Client: An arginine on a loop near the target's N terminus touches both chains of my antibody Fv. The target is a putative bacterial pre-16S rRNA nuclease: MPDPGNRRLLAFDFGTRRIGVASGQEMLGTGQPLAMLPARDGIPDWQQIEALLADWQPDIVLVGLPLNMDDTENEMCARARKFGKRLHGRYHVTVEMVDERLTSYEAKGEVMAGGGSRDFGRHGVDDRAAVLILETWCREQAG

My starting design is: VH: QVQLQESGPGLVAPSQSLSITCTVSGFSLTNYIVNWVRQPPGKGLEWLGMIWNRPYTNYNSALKSRLSISKDNSKSQVFLKMNSLHTDDTARYYCARSYFSALEYWGQGTTLTVSS VL: DIVLTQSPASLSASVGETVTITCRASGNIRGRVAWYQQKQGKSPQLLVYYALDLEDGVPSRFSGSGSGTQYSLKINSLQPEDFGSYYCQHNYVNLATFGGGTKLEIK

The predicted pose of the binder on its target:
Amino acid sequence: MPDPGNRRLLAFDFGTRRIGVASGQEMLGTGQPLAMLPARDGIPDWQQIEALLADWQPDIVLVGLPLNMDDTENEMCARARKFGKRLHGRYHVTVEMVDERLTSYEAKGEVMAGGGSRDFGRHGVDDRAAVLILETWCREQAG
Amino acid sequence: QVQLQESGPGLVAPSQSLSITCTVSGFSLTNYIVNWVRQPPGKGLEWLGMIWNRPYTNYNSALKSRLSISKDNSKSQVFLKMNSLHTDDTARYYCARSYFSALEYWGQGTTLTVSS
Amino acid sequence: DIVLTQSPASLSASVGETVTITCRASGNIRGRVAWYQQKQGKSPQLLVYYALDLEDGVPSRFSGSGSGTQYSLKINSLQPEDFGSYYCQHNYVNLATFGGGTKLEIK
Repeated sequence: MPDPGNRRLLAFDFGTRRIGVASGQEMLGTGQPLAMLPARDGIPDWQQIEALLADWQPDIVLVGLPLNMDDTENEMCARARKFGKRLHGRYHVTVEMVDERLTSYEAKGEVMAGGGSRDFGRHGVDDRAAVLILETWCREQAG
Repeated sequence: QVQLQESGPGLVAPSQSLSITCTVSGFSLTNYIVNWVRQPPGKGLEWLGMIWNRPYTNYNSALKSRLSISKDNSKSQVFLKMNSLHTDDTARYYCARSYFSALEYWGQGTTLTVSS
Repeated sequence: DIVLTQSPASLSASVGETVTITCRASGNIRGRVAWYQQKQGKSPQLLVYYALDLEDGVPSRFSGSGSGTQYSLKINSLQPEDFGSYYCQHNYVNLATFGGGTKLEIK
């Protein structure tokens, strides 16, 4: 069995105004912030995304899925899923959705405790959120 | 248009080896994960393994000691090899391309009969 | 390894009825569930992925639901072309498993 820890990861924290990006490798189990991409109603500059994919050459792309705490989906989930489908369609990359509820509890709590806005898309944990998505994936694969 | 097509020997004796080829078109093996699945007559689906865009492989743990998946990107071919065949390996063998942890495009499958 | 228990193994229903097929996982699979339809003599066809997403071209009478360890496929207003076998599948980084299947017969 090839070493699953060699797989290269690129994680996206989708938002309608900003999209956070982190890179990492499965073996290391940690990620680093890579970029913060502006978006207009969830539409990024696709040339910027293409450059990140070409530079990093991920084996799998991860997209956060911001489920409600009762496991139901919301409008942002639908948009995150659509973003993942667009990545696949445009760039022919393997995409997986990652449950953000385990990734963002602490980060959302820190923003709220620090006087943060209810609008996480503007004041949220953008750089950390993408890293947390990537690290959650790695923990789930280690099992 | 995405297509996958399996080809194999049809009939093989017990204890011998199987080699099945999946020929793909409409996409590059450097970008996609391809899976192998089998289905014994009248029975359910059984996942055998997968090969990633970089040729990492994962196998069904119950069959791992007998399976090998490889590919040739330049020929657009994925290969399934299975050793030490027995009659329980009689099945229709499929290859399929992954999409969001699911199998979106399937070949028509090829039948293998293991019989003495 | 995750074990999927699919139920019922078979069922019969009339055109126009609503049916539900369930898939129970031995551990939390976080929505990594796909559903397939297989008509006799044909390859499986993807219906639903990631528990809730409908594959392009699949009629809206099909829907997926569930979370954690319990997942379901619902077919509203059953049509004659819906008979066949149905499978759930969990796909996780290093493995995939299928449920045992459900044979749906139309009366």

Consultant: Every structure and binding effect here is computed, not measured. Numbering runs sequentially along each chain, with H: marking heavy, L: light, and no prefix the target. That arginine is Arg7.

Client: What about lysine in place of H:Asn31, asparagine in place of H:Arg54 and aspartate in place of L:Asn94? The originals contact His92, Asp59 and Arg7, respectively.

Consultant: This variant is predicted to be very harmful, leaving no reliable pose. Losing the salt bridge from H:Arg54 to Asp59 may contribute.

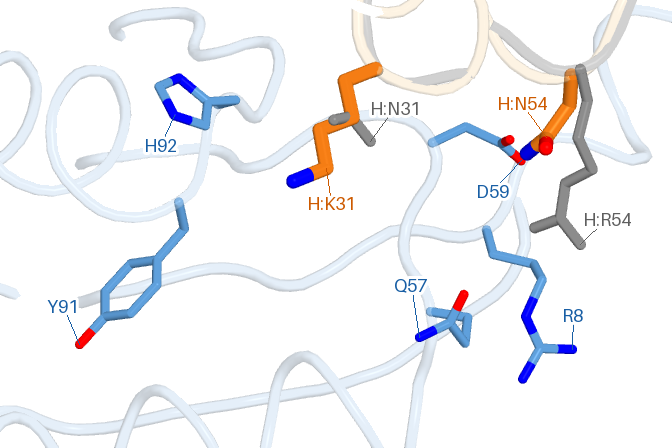
Asparagine in place of H:Arg54 and lysine in place of H:Asn31, overlaid on the earlier pose near Asp59 and His92, with old side chains gray, new ones orange and target residues blue. These views use one predicted model apiece and draw its polar contacts as dashes; the description keeps to bonds found in a majority of the models.

Client: And phenylalanine in place of H:Tyr56, leucine in place of L:Gly31 and arginine in place of L:Val93? The tyrosine lies against Arg7, the valine against Trp137, and the glycine has no steady partner.

Consultant: Together they are predicted to be very helpful and become the running best. H:Phe56 contacts Pro2 as well as Arg7, L:Leu31 grazes Leu65 and Leu67, and L:Arg93 hydrogen-bonds to the Glu140 backbone. Wider coverage may explain the gain, but no single mutation can take credit.

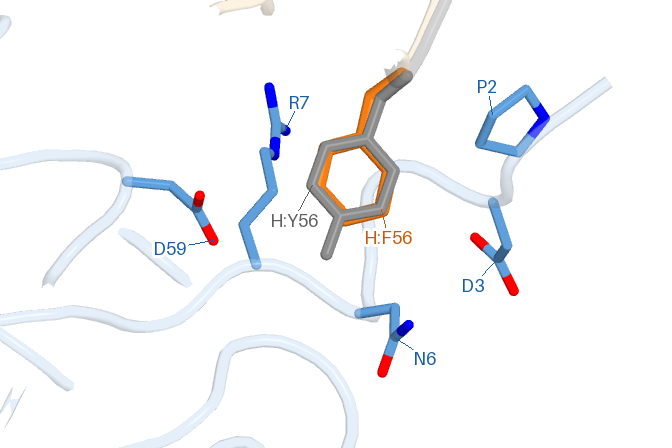
Phenylalanine in place of H:Tyr56, near Pro2 and Arg7.

Client: From there, how about proline in place of H:Phe100, glycine in place of L:Asp53 and lysine in place of L:Arg93? The ring covers Gly84, Lys85, Val95 and Met97, the aspartate pairs with Arg81 and Lys85, and the arginine holds the Glu140 backbone.

Consultant: That is predicted to be severely harmful, and no dependable pose emerges. Removing aromatic packing and salt bridges together probably costs too much.

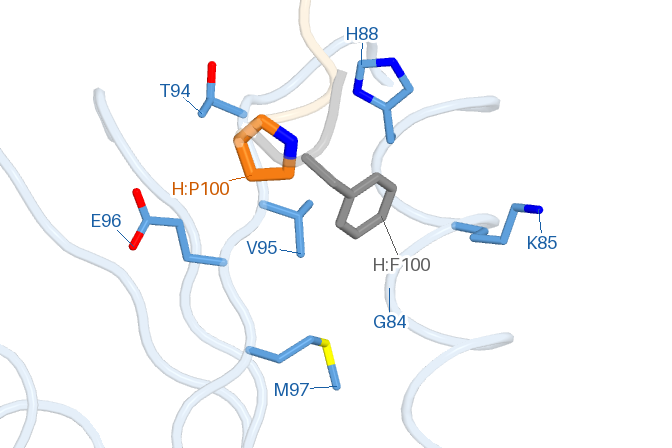
Proline in place of H:Phe100, near Lys85, Val95 and Met97.

Client: What of methionine in place of L:Leu31, and tryptophan in place of both L:Tyr50 and L:Tyr92? The leucine brushes Leu65 and Leu67, L:Tyr50 contacts Leu65 and Met97, and L:Tyr92 skims Glu140.

Consultant: The set is predicted to be harmful. The tryptophans pack against Arg81, Met97 and Glu140, but the hydrogen bond to Met97's backbone disappears, as does L:Arg32's salt bridge to Glu96. Bulk apparently fails to replace those polar contacts.

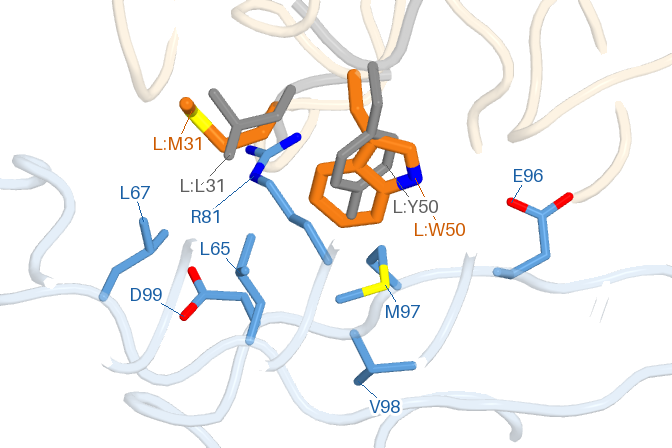
Tryptophan in place of L:Tyr50 and methionine in place of L:Leu31, near Leu67, Arg81 and Met97.

Client: Consider leucine in place of H:Thr57, lysine in place of L:Arg32 and aspartate in place of L:Asn94. The threonine has no regular contact, the arginine bridges Glu96 and Glu140, and the asparagine bonds to Arg7 and Gln141.

Consultant: The combination is predicted to be strongly harmful. With no trustworthy pose, contacts cannot explain why.

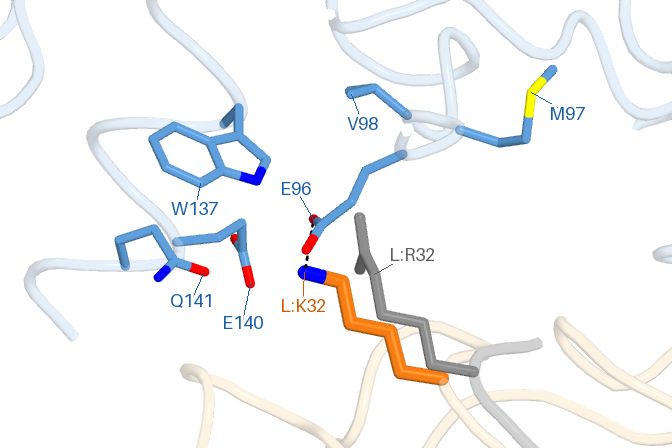
Lysine in place of L:Arg32, near Glu96, Trp137 and Glu140.

Client: What about just aspartate in place of L:Asn94, which hydrogen-bonds to Arg7 and Gln141?

Consultant: Alone, it is predicted to be helpful and joins the running best. It keeps the Gln141 bond and forms a salt bridge with Arg7, which seemingly outweighs repulsion from nearby Glu26 and Glu96. A useful mutation can thus hide in a losing combination.

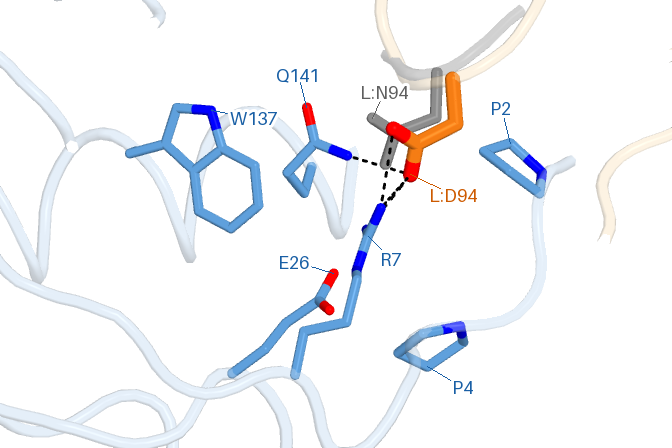
Aspartate in place of L:Asn94, near Arg7, Glu26 and Gln141.

Client: And phenylalanine in place of H:Tyr32, threonine in place of H:Ser101 and asparagine in place of L:Leu31? The tyrosine rests on His88 and bonds to His92, the serine grazes Glu96, and the leucine meets Leu67.

Consultant: These are predicted to be very harmful. The ring still packs, but without its hydroxyl the His92 bond goes, and L:Asn31 loses touch with Leu67. Either loss could matter.

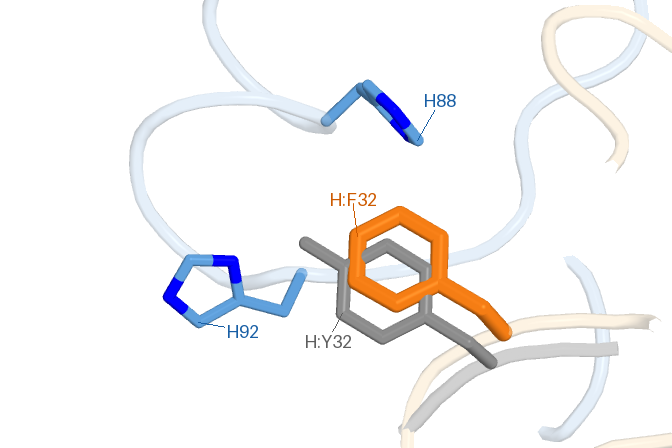
Phenylalanine in place of H:Tyr32, beside His88 and His92.

Client: How about tryptophan in place of H:Phe100, isoleucine in place of L:Leu31 and glutamate in place of L:Asp94? Those currently engage Gly84, Lys85 and Val95; Leu67; and Arg7 and Gln141.

Consultant: Despite the similar chemistry, this is predicted to be highly harmful, with no credible pose. The larger ring or longer acid may not fit.

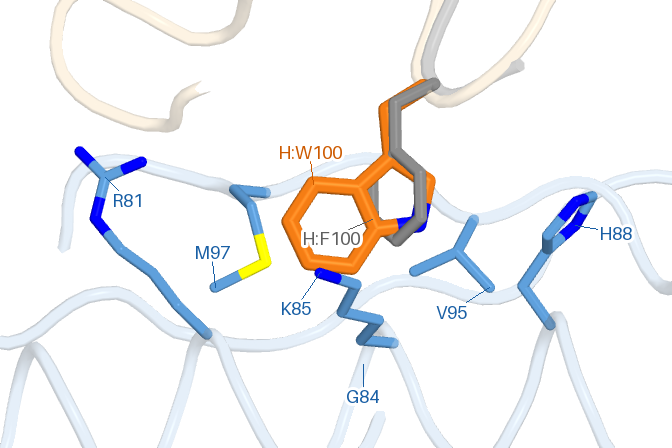
Tryptophan in place of H:Phe100, near Gly84, Lys85 and Val95.

Client: What of phenylalanine in place of H:Tyr99, lysine in place of L:Arg30 and arginine in place of L:Tyr50? H:Tyr99 leans on His88, L:Arg30 pairs with Asp99 and Glu140, and L:Tyr50 contacts Arg81 and Met97.

Consultant: They are predicted to be very harmful. His88 stays covered, but L:Lys30 makes neither salt bridge, and L:Arg50 puts positive charge beside Arg81. Poorer charge matching is the likely cause.

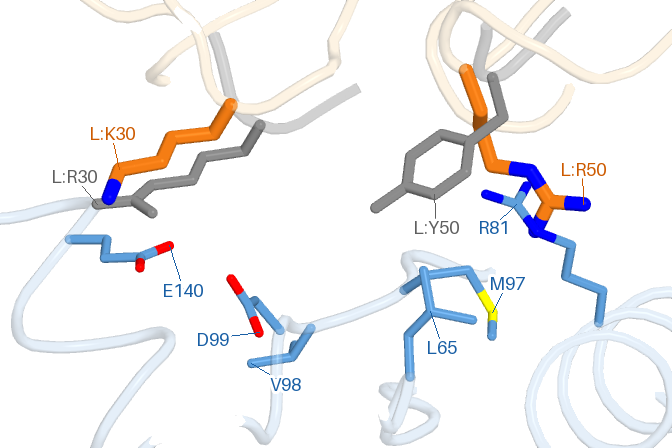
Arginine in place of L:Tyr50 and lysine in place of L:Arg30, near Arg81, Asp99 and Glu140.

Client: And leucine in place of H:Tyr32, glycine in place of H:Arg54 and tyrosine in place of L:Arg93? The originals hold His88 and His92, Asp59, and the backbone of Glu140 and Gln141.

Consultant: This too is predicted to be severely harmful, yielding no convincing pose. Several polar anchors change at once, so blame cannot be divided.

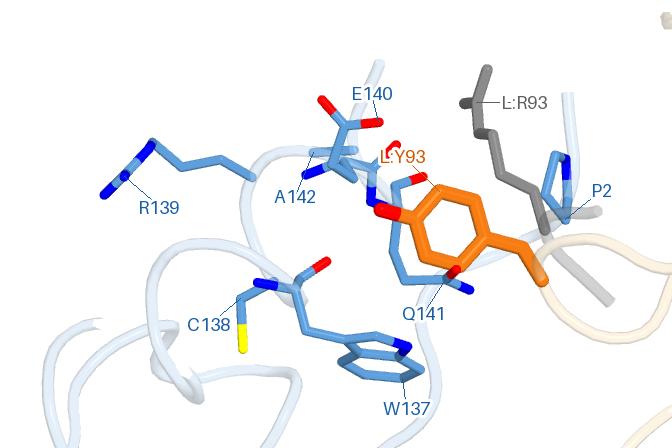
Tyrosine in place of L:Arg93, overlaid on the earlier pose near Glu140 and Gln141.

Client: What about only histidine in place of H:Phe100, which sits on Gly84, Lys85 and Val95?

Consultant: That one mutation is predicted to be very harmful. Histidine bonds to Val95's backbone but no longer packs on Gly84 or Lys85, and Lys85 also loses contacts with L:Tyr49 and L:Asp53. The site seems to need a nonpolar ring of phenylalanine's size.

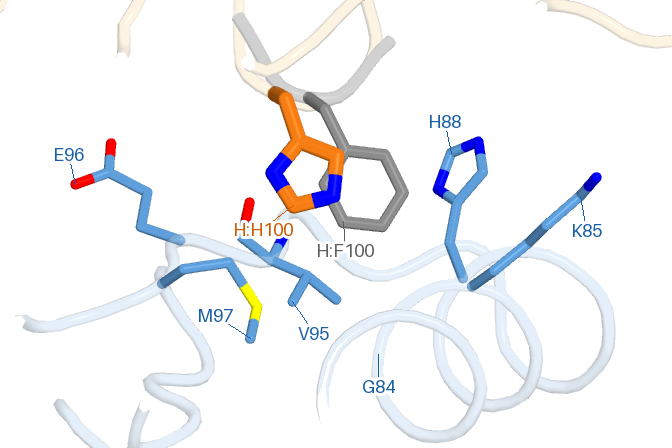
Histidine in place of H:Phe100, near Gly84, Lys85 and Val95.

Client: Consider lysine in place of H:Asn31, lysine in place of L:Arg32 and phenylalanine in place of L:Tyr92. They presently touch His92, Glu96 and Glu140, respectively.

Consultant: This variant is predicted to be helpful, so it becomes the running best. The lysines keep the His92 packing and Glu96 salt bridge, while L:Phe92 gives up a hydrogen bond to Glu140. These contacts don't explain the gain. They do leave H:Arg54 and H:Thr57 as the likelier sources of trouble in the earlier variants carrying these lysines.

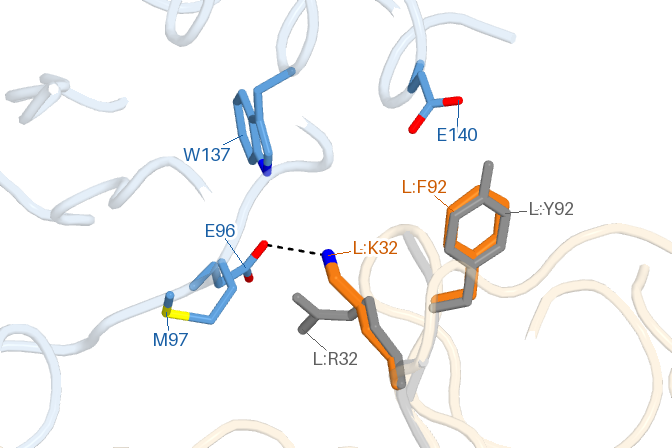
Lysine in place of L:Arg32 and phenylalanine in place of L:Tyr92, near Glu96 and Glu140.

Client: How about glutamate in place of H:Phe56, phenylalanine in place of H:Ser101 and isoleucine in place of L:Leu31? The originals lie against Arg7, skim Glu96 and touch Leu67.

Consultant: The trio is predicted to be harmful. H:Glu56 merely brushes Asp3 and Pro4, never pairing with Arg7, and L:Ile31 leaves Leu67. New packing by H:Phe101 on Thr94 and Glu96 apparently cannot compensate.

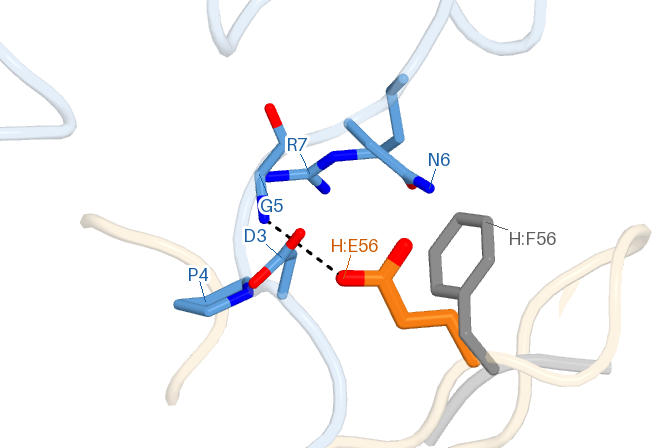
Glutamate in place of H:Phe56, near Asp3, Pro4 and Arg7.

Client: And just isoleucine in place of H:Phe56, against Arg7?

Consultant: It is predicted to be harmless, with about the same result, so the running best stays. Isoleucine still packs on Arg7, suggesting that nonpolar contact suffices without a ring.

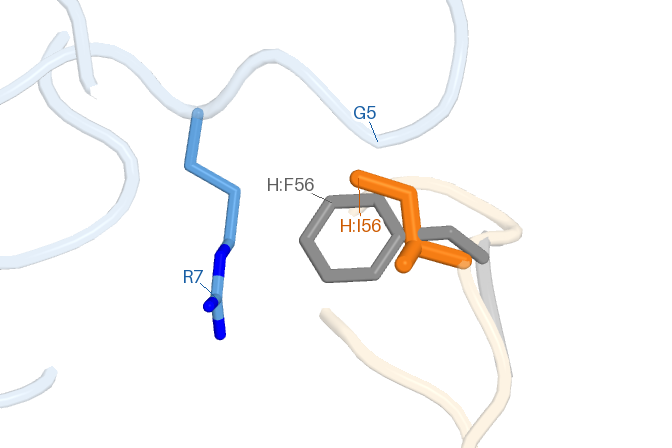
Isoleucine in place of H:Phe56, beside Arg7.

Client: What of tyrosine in place of H:Trp52, methionine in place of H:Phe100 and asparagine in place of H:Ser101? The tryptophan spans Arg7 and Ile60, the phenylalanine covers Gly84, Lys85, His88 and Val95, and the serine grazes Glu96.

Consultant: These are predicted to be strongly harmful. H:Asn101 bonds to Glu96, but H:Tyr52 misses Ile60, and H:Met100 trades Lys85 and His88 for Met97. Reduced aromatic coverage plausibly dominates.

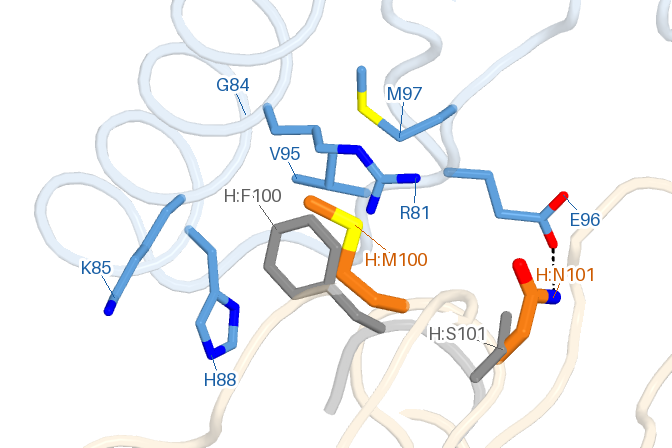
Methionine in place of H:Phe100 and asparagine in place of H:Ser101, near Lys85, Val95 and Glu96.

Client: Which design is best overall?

Consultant: The one carrying H:Lys31, H:Phe56, L:Leu31, L:Lys32, L:Phe92, L:Arg93 and L:Asp94, predicted to bind far better than the start: VH: QVQLQESGPGLVAPSQSLSITCTVSGFSLTKYIVNWVRQPPGKGLEWLGMIWNRPFTNYNSALKSRLSISKDNSKSQVFLKMNSLHTDDTARYYCARSYFSALEYWGQGTTLTVSS VL: DIVLTQSPASLSASVGETVTITCRASGNIRLKVAWYQQKQGKSPQLLVYYALDLEDGVPSRFSGSGSGTQYSLKINSLQPEDFGSYYCQHNFRDLATFGGGTKLEIK

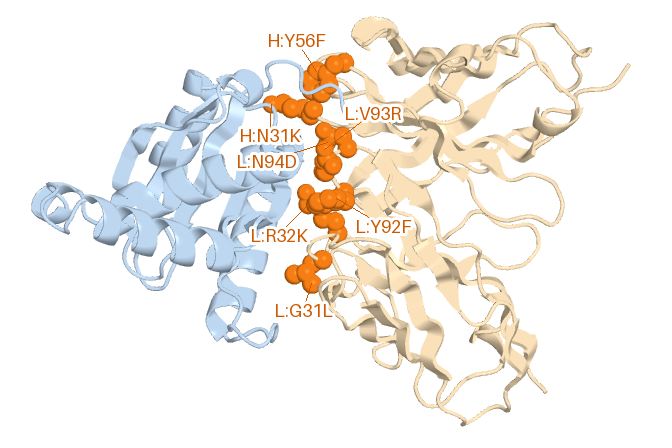
The whole final complex, with the target pale blue, the binder pale orange and side chains differing from the start as orange spheres.

Client: So what does this target want?

Consultant: The predictions favor phenylalanine at H:100 over Gly84, Lys85 and Val95, and, around Arg7, aspartate at L:94 with a nonpolar side chain at H:56. Single mutations support those choices.

Less directly, they favor tryptophan at H:52 reaching Ile60, leucine at L:31 on Leu67, and tyrosines at H:32 and L:50 bonding to His92 and Met97's backbone. They also favor matched charges: H:Arg54 for Asp59, L:Arg30 for Asp99 and Glu140, a positive residue at L:32 for Glu96, and L:Asp53 for Arg81 and Lys85. L:Arg93 holds the backbone near the target's C terminus. Avoid polar or resized replacements at H:100, positive charge beside Arg81, and trading established polar contacts for bulk.